# What a RelE/ParE-family toxin asks of a nanobody: a walk through the interface

The surface covered here is mixed: one strand with exposed backbone, flanked by helices that offer greasy side chains and several charges, plus nearby loops with acidic residues. The target is a type II toxin-antitoxin system toxin of the RelE/ParE family, from Flavobacteriales. The binder is a nanobody, which reaches it with its three variable loops (CDRs).

Structures and outcomes alike are computed, not measured, so read every effect below as likely but unverified.

Target sequence: MEYFIEISEEAKANIEEALNYYSVISTSLKDRFEAELSKSIDLLSKNPLQHQIRYRKIRIAFTSVFPYGIHYIVENEYVYIFNILHTKRFFK

Starting nanobody: QVQLVESGGGSVQAGGSLRLSCAASGNTVKVRLMGWFRQGPGKEREGVASIITSGGTTYYTDSVKGRFTISQDNAKNTIYLQMNSLKPEDTAMYFCAGASITFRGGIDPSKYEYWGRGTQVTVSS

Co-folded model of the target and the binder:
Amino acid sequence: MEYFIEISEEAKANIEEALNYYSVISTSLKDRFEAELSKSIDLLSKNPLQHQIRYRKIRIAFTSVFPYGIHYIVENEYVYIFNILHTKRFFK
Amino acid sequence: QVQLVESGGGSVQAGGSLRLSCAASGNTVKVRLMGWFRQGPGKEREGVASIITSGGTTYYTDSVKGRFTISQDNAKNTIYLQMNSLKPEDTAMYFCAGASITFRGGIDPSKYEYWGRGTQVTVSS
Repeated sequence: MEYFIEISEEAKANIEEALNYYSVISTSLKDRFEAELSKSIDLLSKNPLQHQIRYRKIRIAFTSVFPYGIHYIVENEYVYIFNILHTKRFFK
Repeated sequence: QVQLVESGGGSVQAGGSLRLSCAASGNTVKVRLMGWFRQGPGKEREGVASIITSGGTTYYTDSVKGRFTISQDNAKNTIYLQMNSLKPEDTAMYFCAGASITFRGGIDPSKYEYWGRGTQVTVSS
């Protein structure tokens, strides 16, 4: 066990929104996004410090296939995921 | 939404075995910890066992160590509780639960967010 994970209420809402978006396109796409996001979160529990701090304490881990960033901080043995956002919507 | 559905409860004689299953469906990405809890007559709900979905790290309450085994099948979003050497004091309603956090010890019911309806386990002398 590497790091403990906490997913904020806002990040849970972000996940639900993304899953709803892909489910309208196809069940297959929703399932692929779900699996890839779960893997990205698993990787953060193991090596959360590999991603550079972007501003203040915030780090962003980008998913590999889908255009999403996992926004998080690391404190002691905890990874706090506070948003999961589409990369293009964030830059507006 | 996350839905949790338990199965496998029933009646068994002391010394016997049962295997509980819990299938998770819905938005399961946010479920990072799953566990089994139980509530006996007139008692408060207590943690039995838990498993962190990413790495499979497990936690057990002392009274079940060596007798119960929690496991998972992530492809099916399912956890199991293999209960061996059952005792009358194991009689309880058993609940599956899930959380969007992981934490040391892993079996504090106040940190769990999603709950199944429960399945009854009855162990007769």

Numbering runs sequentially along each chain, so it isn't a standard antibody scheme.

In the starting model, CDR1 lies along the target's helices. Binder Val29 rests against Ile15, Glu34 and Leu37, while Arg32 forms a salt bridge with Asp42. CDR3 runs beside the strand: Ser100 and Thr102 pair backbone to backbone with Ile7 and Ile5, and Arg104 forms a salt bridge with Glu77. CDR2 contributes less, mainly Ser54 against Asp42.

Each step is compared with the baseline, the best design so far. Edits are carried forward only when the set is predicted to bind better.

## Step 1: p.Ser100Pro and p.Ile101Leu

Both edits are in CDR3. Ser100 pairs with the backbone of target Ile7 and also hydrogen-bonds to Lys12; Ile101 sits against Glu6.

The pair is predicted to be strongly deleterious, and the baseline stays. The model can't place this variant reliably, so its new contacts can't be read. Proline's rigid ring may disturb a loop that lies along the strand.

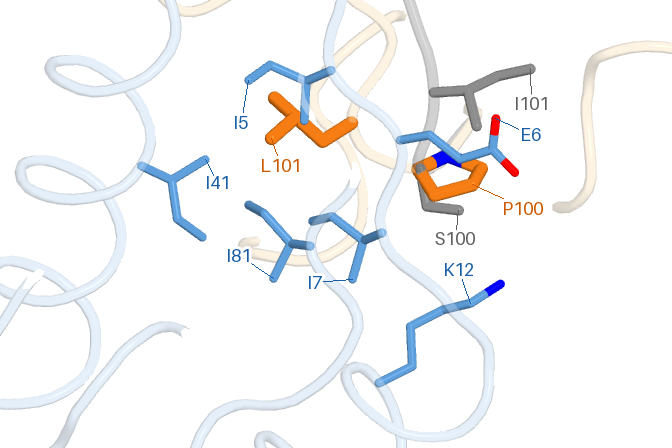
Close-up of p.Ser100Pro and p.Ile101Leu near target Ile5, Glu6, Ile7 and Lys12, with old side chains gray, new ones orange and target residues blue; the variant is laid onto the earlier pose. Dashes in these pictures mark polar contacts in a single prediction; the discussion ignores those that don't recur across predictions.

## Step 2: p.Tyr59Asn and p.Thr102Phe

Tyr59, in CDR2, only grazes target Phe4. Thr102, in CDR3, does more: its backbone pairs with Ile5, and its side chain hydrogen-bonds to that residue's backbone too.

This double edit is expected to be a much weaker binder, so it is dropped. Again there is no dependable pose. Phenylalanine is bulky and has no hydroxyl to replace threonine's side-chain hydrogen bond, which probably hurts.

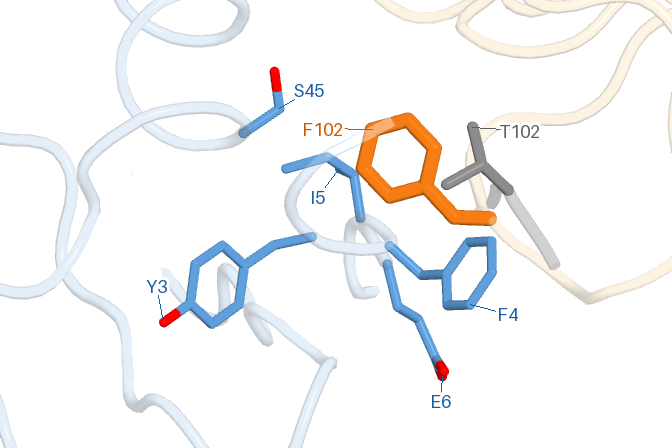
Close-up of p.Thr102Phe near target Phe4, Ile5 and Glu6, with the variant laid onto the earlier pose.

## Step 3: p.Val29Ile, p.Thr57Asn and p.Thr102Ser

Val29 nestles against Ile15, Glu34 and Leu37 on the target. Thr57 has no steady contact, and Thr102 holds Ile5 as before.

A large predicted loss follows, and the baseline is unchanged. Yet Ile29 keeps its neighbors and adds Leu19, Asn57 hydrogen-bonds to Glu2, and Ser102 keeps both bonds to Ile5. Elsewhere, Thr28 loses its backbone bond to Glu34 and Arg32 its bond to Ser38. Those lost polar contacts may contribute.

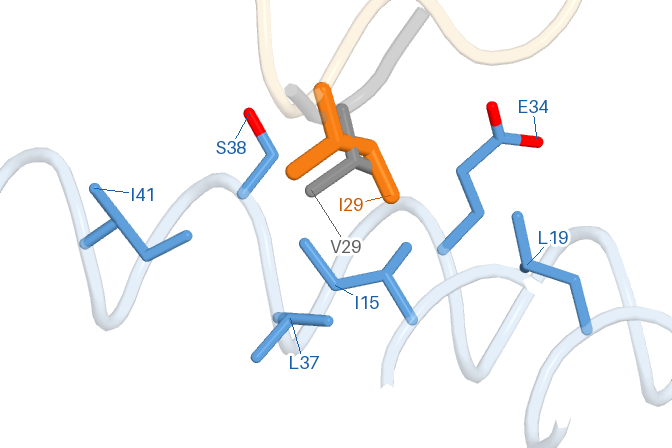
Close-up of p.Val29Ile near target Ile15, Leu19, Glu34 and Leu37.

## Step 4: p.Gly26Met, p.Lys30Thr and p.Phe103Gly

Gly26 brushes Glu34, Lys30 lies against Lys12, and Phe103 lightly touches Phe4 and Tyr78.

Taken together, these edits are predicted to be severely damaging, and none is kept. Thr30 touches Ile15 as well as Lys12, while Met26 and Gly103 have the same slight contacts as before. Ser100 loses its backbone pairing with Ile7, but the contacts don't convincingly explain so large a drop.

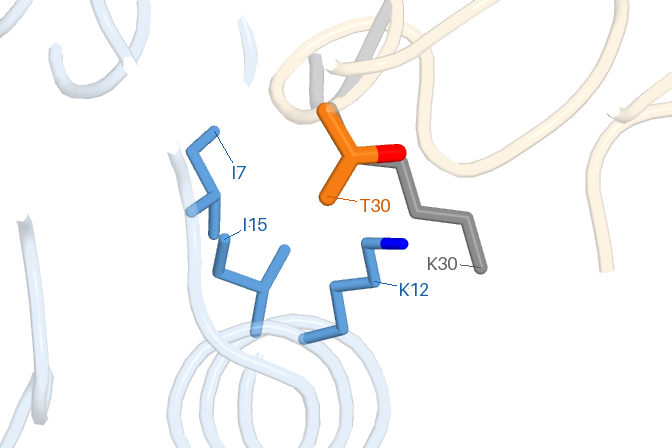
Close-up of p.Lys30Thr near target Ile7, Lys12 and Ile15.

## Step 5: p.Thr28Arg and p.Gly55Ser

Thr28 hydrogen-bonds to target Glu34 through its backbone. Gly55, in CDR2, has no steady partner.

The pair is predicted to be advantageous and becomes the new baseline. Arg28 keeps the same backbone bond, and Ser55 gains a hydrogen bond to Glu2. Some contacts made by Asn27, Lys30 and Arg32 disappear. A plausible reason for the gain is that serine supplies a polar group where glycine had no side chain, though arginine's share is unknown.

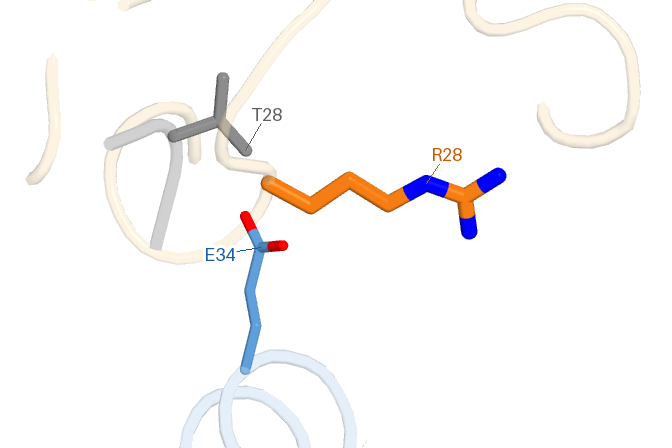
Close-up of p.Thr28Arg near target Glu34.

## Step 6: p.Thr102Ser and p.Phe103Trp

Thr102 still holds Ile5 by backbone and side chain, and Phe103 still only skims Phe4 and Tyr78.

The combination is predicted to diminish binding greatly, so the baseline from step 5 stands. Ser102 preserves both hydrogen bonds, Trp103 makes the same light contacts, and Ile52 even gains contact with Phe4. Nothing in these contacts accounts for the loss.

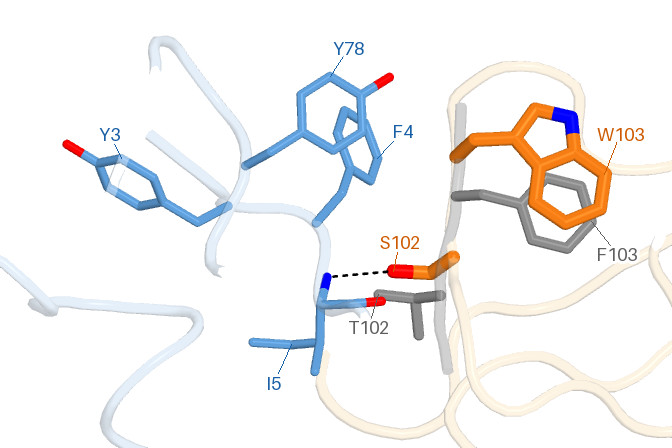
Close-up of p.Thr102Ser and p.Phe103Trp near target Phe4, Ile5 and Tyr78.

## Step 7: p.Arg28Thr, p.Lys30Leu and p.Gly105Thr

The first edit restores the original Thr28. Arg28 bonds to Glu34 through its backbone, Lys30 now forms a salt bridge with Glu16, and Gly105 has no steady contact.

Here the model gives a predicted gain, and all three edits enter the baseline. Thr28 keeps the backbone bond. Leu30 gives up the salt bridge but lies against Lys12 and Ile15, and Thr105 still touches nothing steadily. Leucine's larger greasy surface may suit Ile15 better than lysine or the threonine of step 4, although the three edits can't be separated.

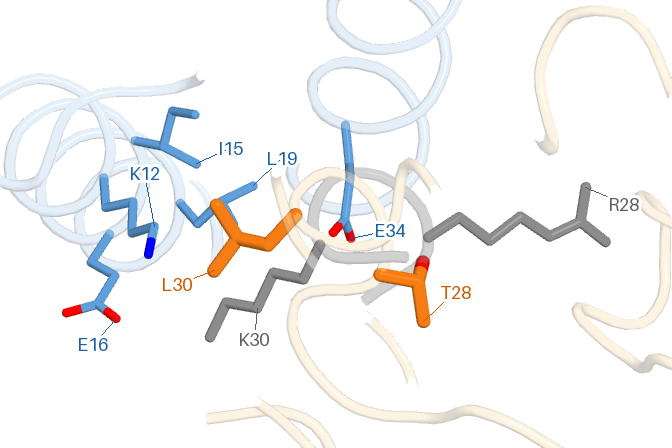
Close-up of p.Arg28Thr and p.Lys30Leu near target Lys12, Ile15, Glu16 and Glu34.

## Step 8: p.Ile52Ala and p.Thr102Ser

Ile52, in CDR2, rests against target Glu2. Thr102 keeps its two bonds to Ile5.

This version is expected to be a weaker binder, by a plain margin, and isn't adopted. Ala52 has no steady contact, whereas Ser102 keeps its bonds and also meets Phe4. Alanine is probably too small to replace isoleucine's contact with Glu2.

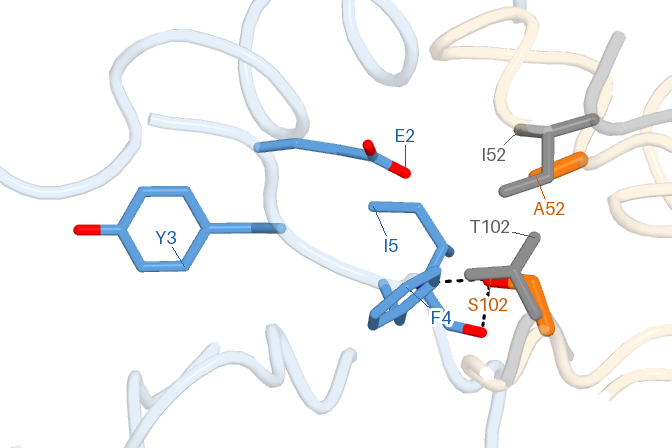
Close-up of p.Ile52Ala and p.Thr102Ser near target Glu2, Phe4 and Ile5.

## Step 9: p.Ser54Arg, p.Ser55Pro and p.Arg104Leu

Ser54 sits against Asp42 and hydrogen-bonds to Ser45. Ser55 hydrogen-bonds to Glu2, and Arg104 lies on Phe4 while forming a salt bridge with Glu77.

The triple edit is predicted to be highly deleterious; the baseline from step 7 remains. Arg54 gains a salt bridge with Asp42, Pro55 touches Glu2 without the hydrogen bond, and Leu104 keeps only Phe4. The likeliest cost is at position 104, since leucine has no charge to answer Glu77.

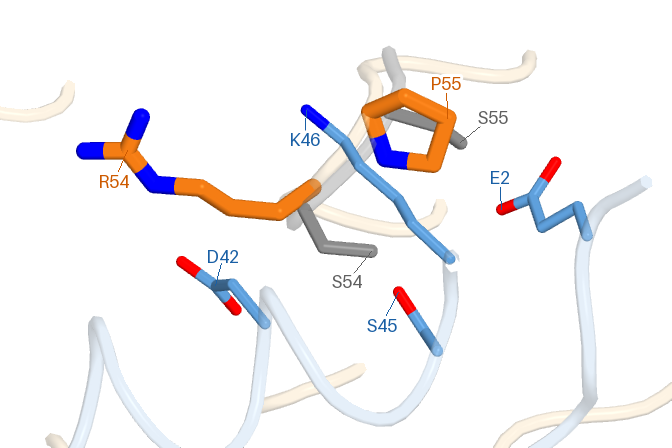
Close-up of p.Ser54Arg and p.Ser55Pro near target Glu2, Asp42 and Ser45.

## Step 10: p.Arg32His, p.Ser54His and p.Arg104Ile

Arg32 is a hub of CDR1: it contacts Ile7 and Ile41, hydrogen-bonds to Ser38 and forms a salt bridge with Asp42. Ser54 touches Asp42 and Ser45, and Arg104 joins Phe4 and Glu77.

Binding is predicted to fall sharply, and the edits are discarded. The model finds no trustworthy placement. Giving up two arginines that face acidic residues is a likely reason.

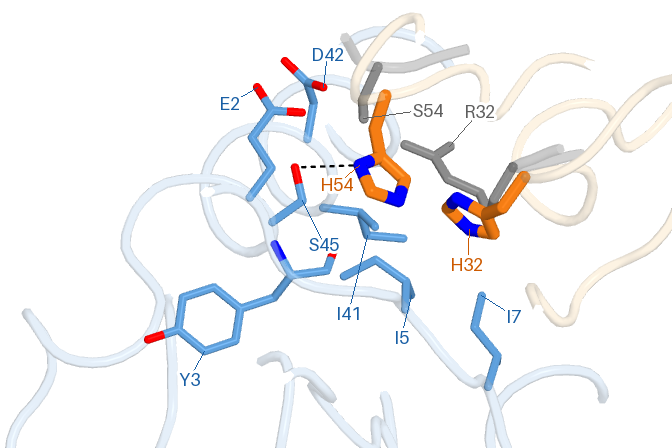
Close-up of p.Arg32His and p.Ser54His near target Ile7, Ile41, Asp42 and Ser45.

## Step 11: p.Asn27Asp, p.Val29Tyr and p.Glu113Asp

Asn27 rests on Leu19. Val29 now bonds to Glu34 through its backbone and contacts Glu34, Leu37 and Ser38. Glu113, in CDR3, forms a salt bridge with Lys12 but lies close to the like-charged Glu9.

These edits are predicted to be very damaging, so the baseline holds. Asp27 pairs with Lys30 of the target but sits near Glu34. Tyr29 moves to Glu34 and Ala35, with a backbone bond to Ser38, and Asp113 keeps its salt bridge. Repulsion between Asp27 and Glu34 may be part of the problem.

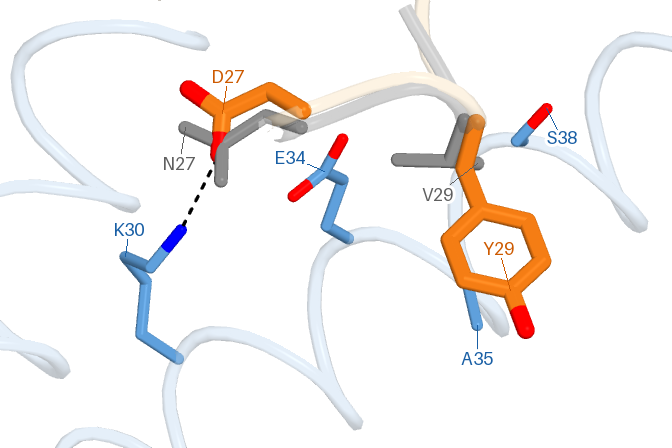
Close-up of p.Asn27Asp and p.Val29Tyr near target Lys30, Glu34, Ala35 and Ser38, with the old binder laid onto the new pose.

## Step 12: p.Val29Ile, p.Phe103Ile and p.Glu113Asp

Val29 has the same contacts as in the previous step, Phe103 just reaches Phe4, and Glu113 pairs with Lys12 near Glu9.

A plain predicted loss results, and nothing is carried forward. Ile29 keeps its contacts and adds Ile41, Ile103 is as marginal as phenylalanine was, and Asp113 retains the salt bridge. The unedited Arg104, however, loses its salt bridge with Glu77, which may explain some of the decline.

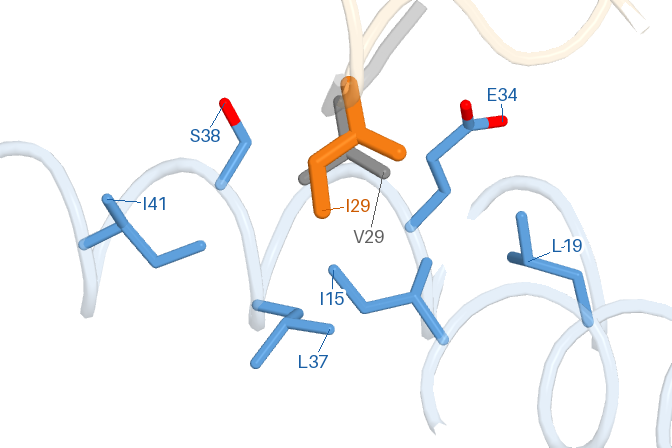
Close-up of p.Val29Ile near target Glu34, Leu37, Ser38 and Ile41.

## Step 13: p.Ile101Asn, p.Phe103Val and p.Glu113Gln

Ile101 lies against Glu6. Phe103 merely brushes Phe4, and Glu113 has its salt bridge with Lys12 and its uneasy closeness to Glu9.

The set is predicted to boost binding and becomes the baseline. Asn101 still meets Glu6, and its side chain now hydrogen-bonds to the backbone of Ile7. Val103 contacts little, and Gln113 has no steady partner. The new bond to the strand is a reasonable explanation, since asparagine is polar and isoleucine isn't, but the other two edits may also matter.

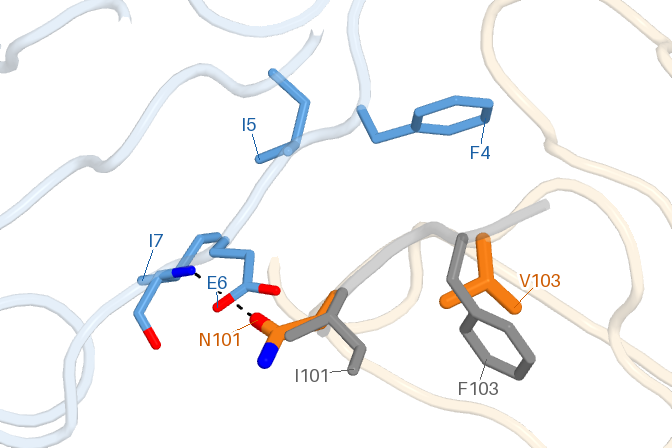
Close-up of p.Ile101Asn and p.Phe103Val near target Phe4, Ile5, Glu6 and Ile7.

## Step 14: p.Ser54Asn, p.Ser100Arg and p.Thr102Asn

Ser54 touches Asp42, Ser100 now has only fleeting contact with Ile5, Ile7 and Lys12, and Thr102 keeps its paired bonds to Ile5.

The outcome is a large predicted loss, leaving the step 13 baseline in place. No reliable pose emerges. An arginine at position 100 would bring positive charge towards Lys12, a likely source of trouble.

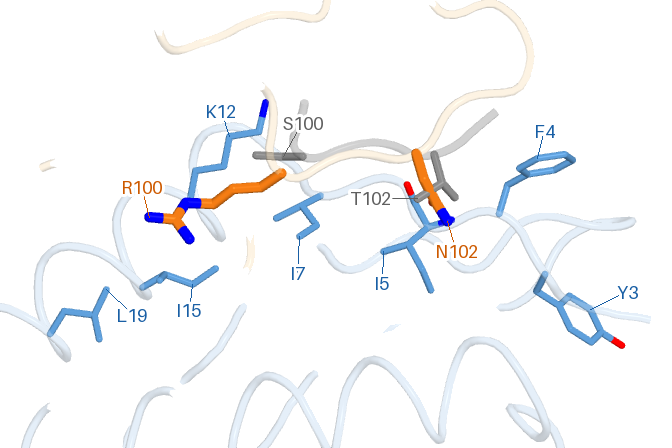
Close-up of p.Ser100Arg and p.Thr102Asn near target Ile5, Ile7 and Lys12.

## Step 15: p.Ile52Ser, p.Ser55Arg and p.Asn101Ile

Ile52 contacts Glu2 and Phe4, Ser55 hydrogen-bonds to Glu2, and Asn101 bonds to the backbone of Ile7. The last edit restores the original isoleucine.

Together they are expected to make a much weaker binder, and the baseline doesn't change. Ser52 hardly reaches Glu2, and Ile101 keeps Glu6 but not the hydrogen bond. Arg55 does gain a salt bridge with Glu2. That gain apparently doesn't offset what is lost, perhaps because isoleucine can't replace asparagine's polar contact.

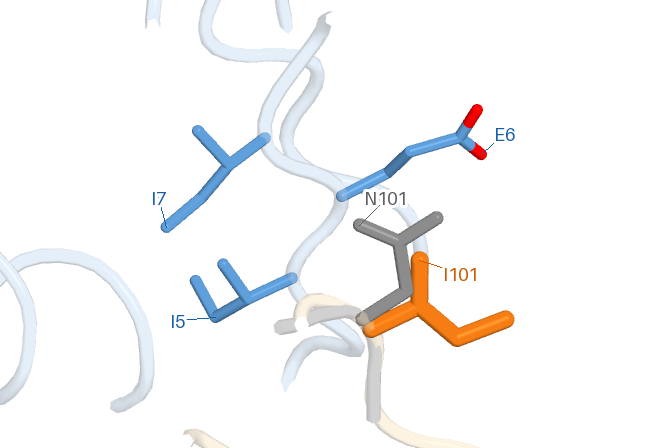
Close-up of p.Asn101Ile near target Ile5, Glu6 and Ile7.

## Step 16: p.Ser54Asp, p.Ser100Gly and p.Arg104Phe

Ser54 sits against Asp42, Ser100 makes only slight contacts, and Arg104 combines Phe4 with the Glu77 salt bridge.

This trio is predicted to be profoundly damaging and is rejected. The pose is again unreliable. Phenylalanine could in principle sit near Phe4, but it has no charge for Glu77, which may be decisive.

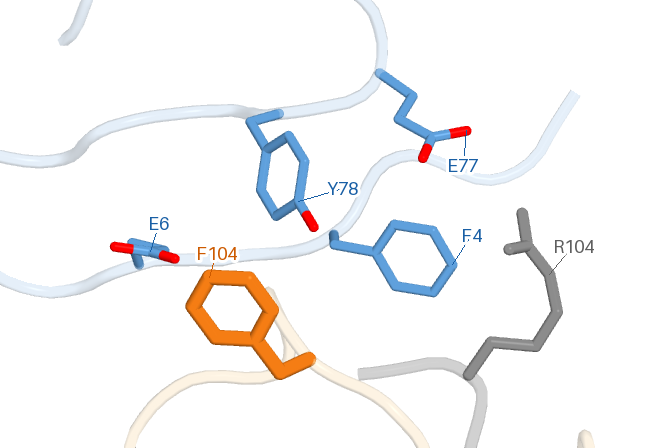
Close-up of p.Arg104Phe near target Phe4, Glu77 and Tyr78, with the variant laid onto the earlier pose.

## The final design

The best design overall is the one from step 13. It is predicted to bind far better than the start, from which it differs by p.Lys30Leu, p.Gly55Ser, p.Ile101Asn, p.Phe103Val, p.Gly105Thr and p.Glu113Gln.

Final nanobody: QVQLVESGGGSVQAGGSLRLSCAASGNTVLVRLMGWFRQGPGKEREGVASIITSSGTTYYTDSVKGRFTISQDNAKNTIYLQMNSLKPEDTAMYFCAGASNTVRTGIDPSKYQYWGRGTQVTVSS

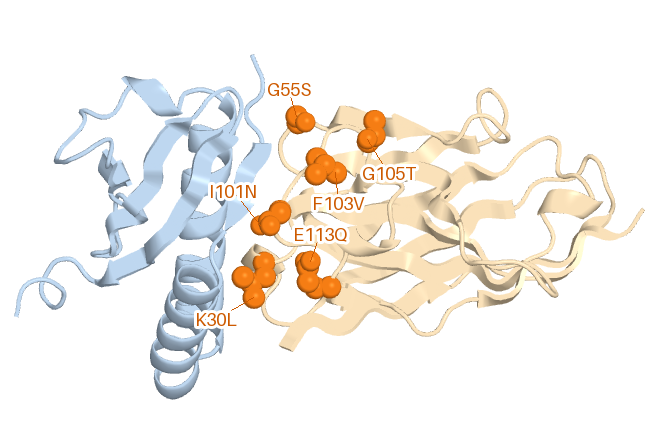
The whole final complex, with the target pale blue, the binder pale orange and the side chains that differ from the start shown as orange spheres.

## What this target wants from a binder

The predictions favor a CDR3 that holds the target's strand through polar contacts. Thr102 anchors Ile5, and every set that replaced it lost, even when serine kept the same bonds. Asparagine at 101 adds a bond to Ile7. Position 100 is best left as serine: proline, arginine and glycine all appeared in losing sets.

Arginine is favored at two positions facing acids: 32, opposite Asp42, and 104, opposite Glu77. Leucine, isoleucine and phenylalanine at 104 all came with large predicted losses, always alongside other edits.

Along the helices, the model favors a greasy leucine at 30, near Ile15, and valine at 29, where isoleucine and tyrosine both fared badly in company. Position 28 works through its backbone, and both threonine and arginine appeared in gaining sets.

In CDR2, a medium-sized greasy residue at 52 and small serines at 54 and 55 look best. A new salt bridge there is no guarantee: arginine gained one at each serine position, yet both sets lost. Nor does the salt bridge from 113 to Lys12 seem essential, since glutamine gave it up within a gaining set.

What to avoid, then, is trading the arginines for uncharged residues, shrinking Ile52, or crowding the strand-facing part of CDR3. Because the edits were always tested in groups, these remain leanings for each position, not proven rules.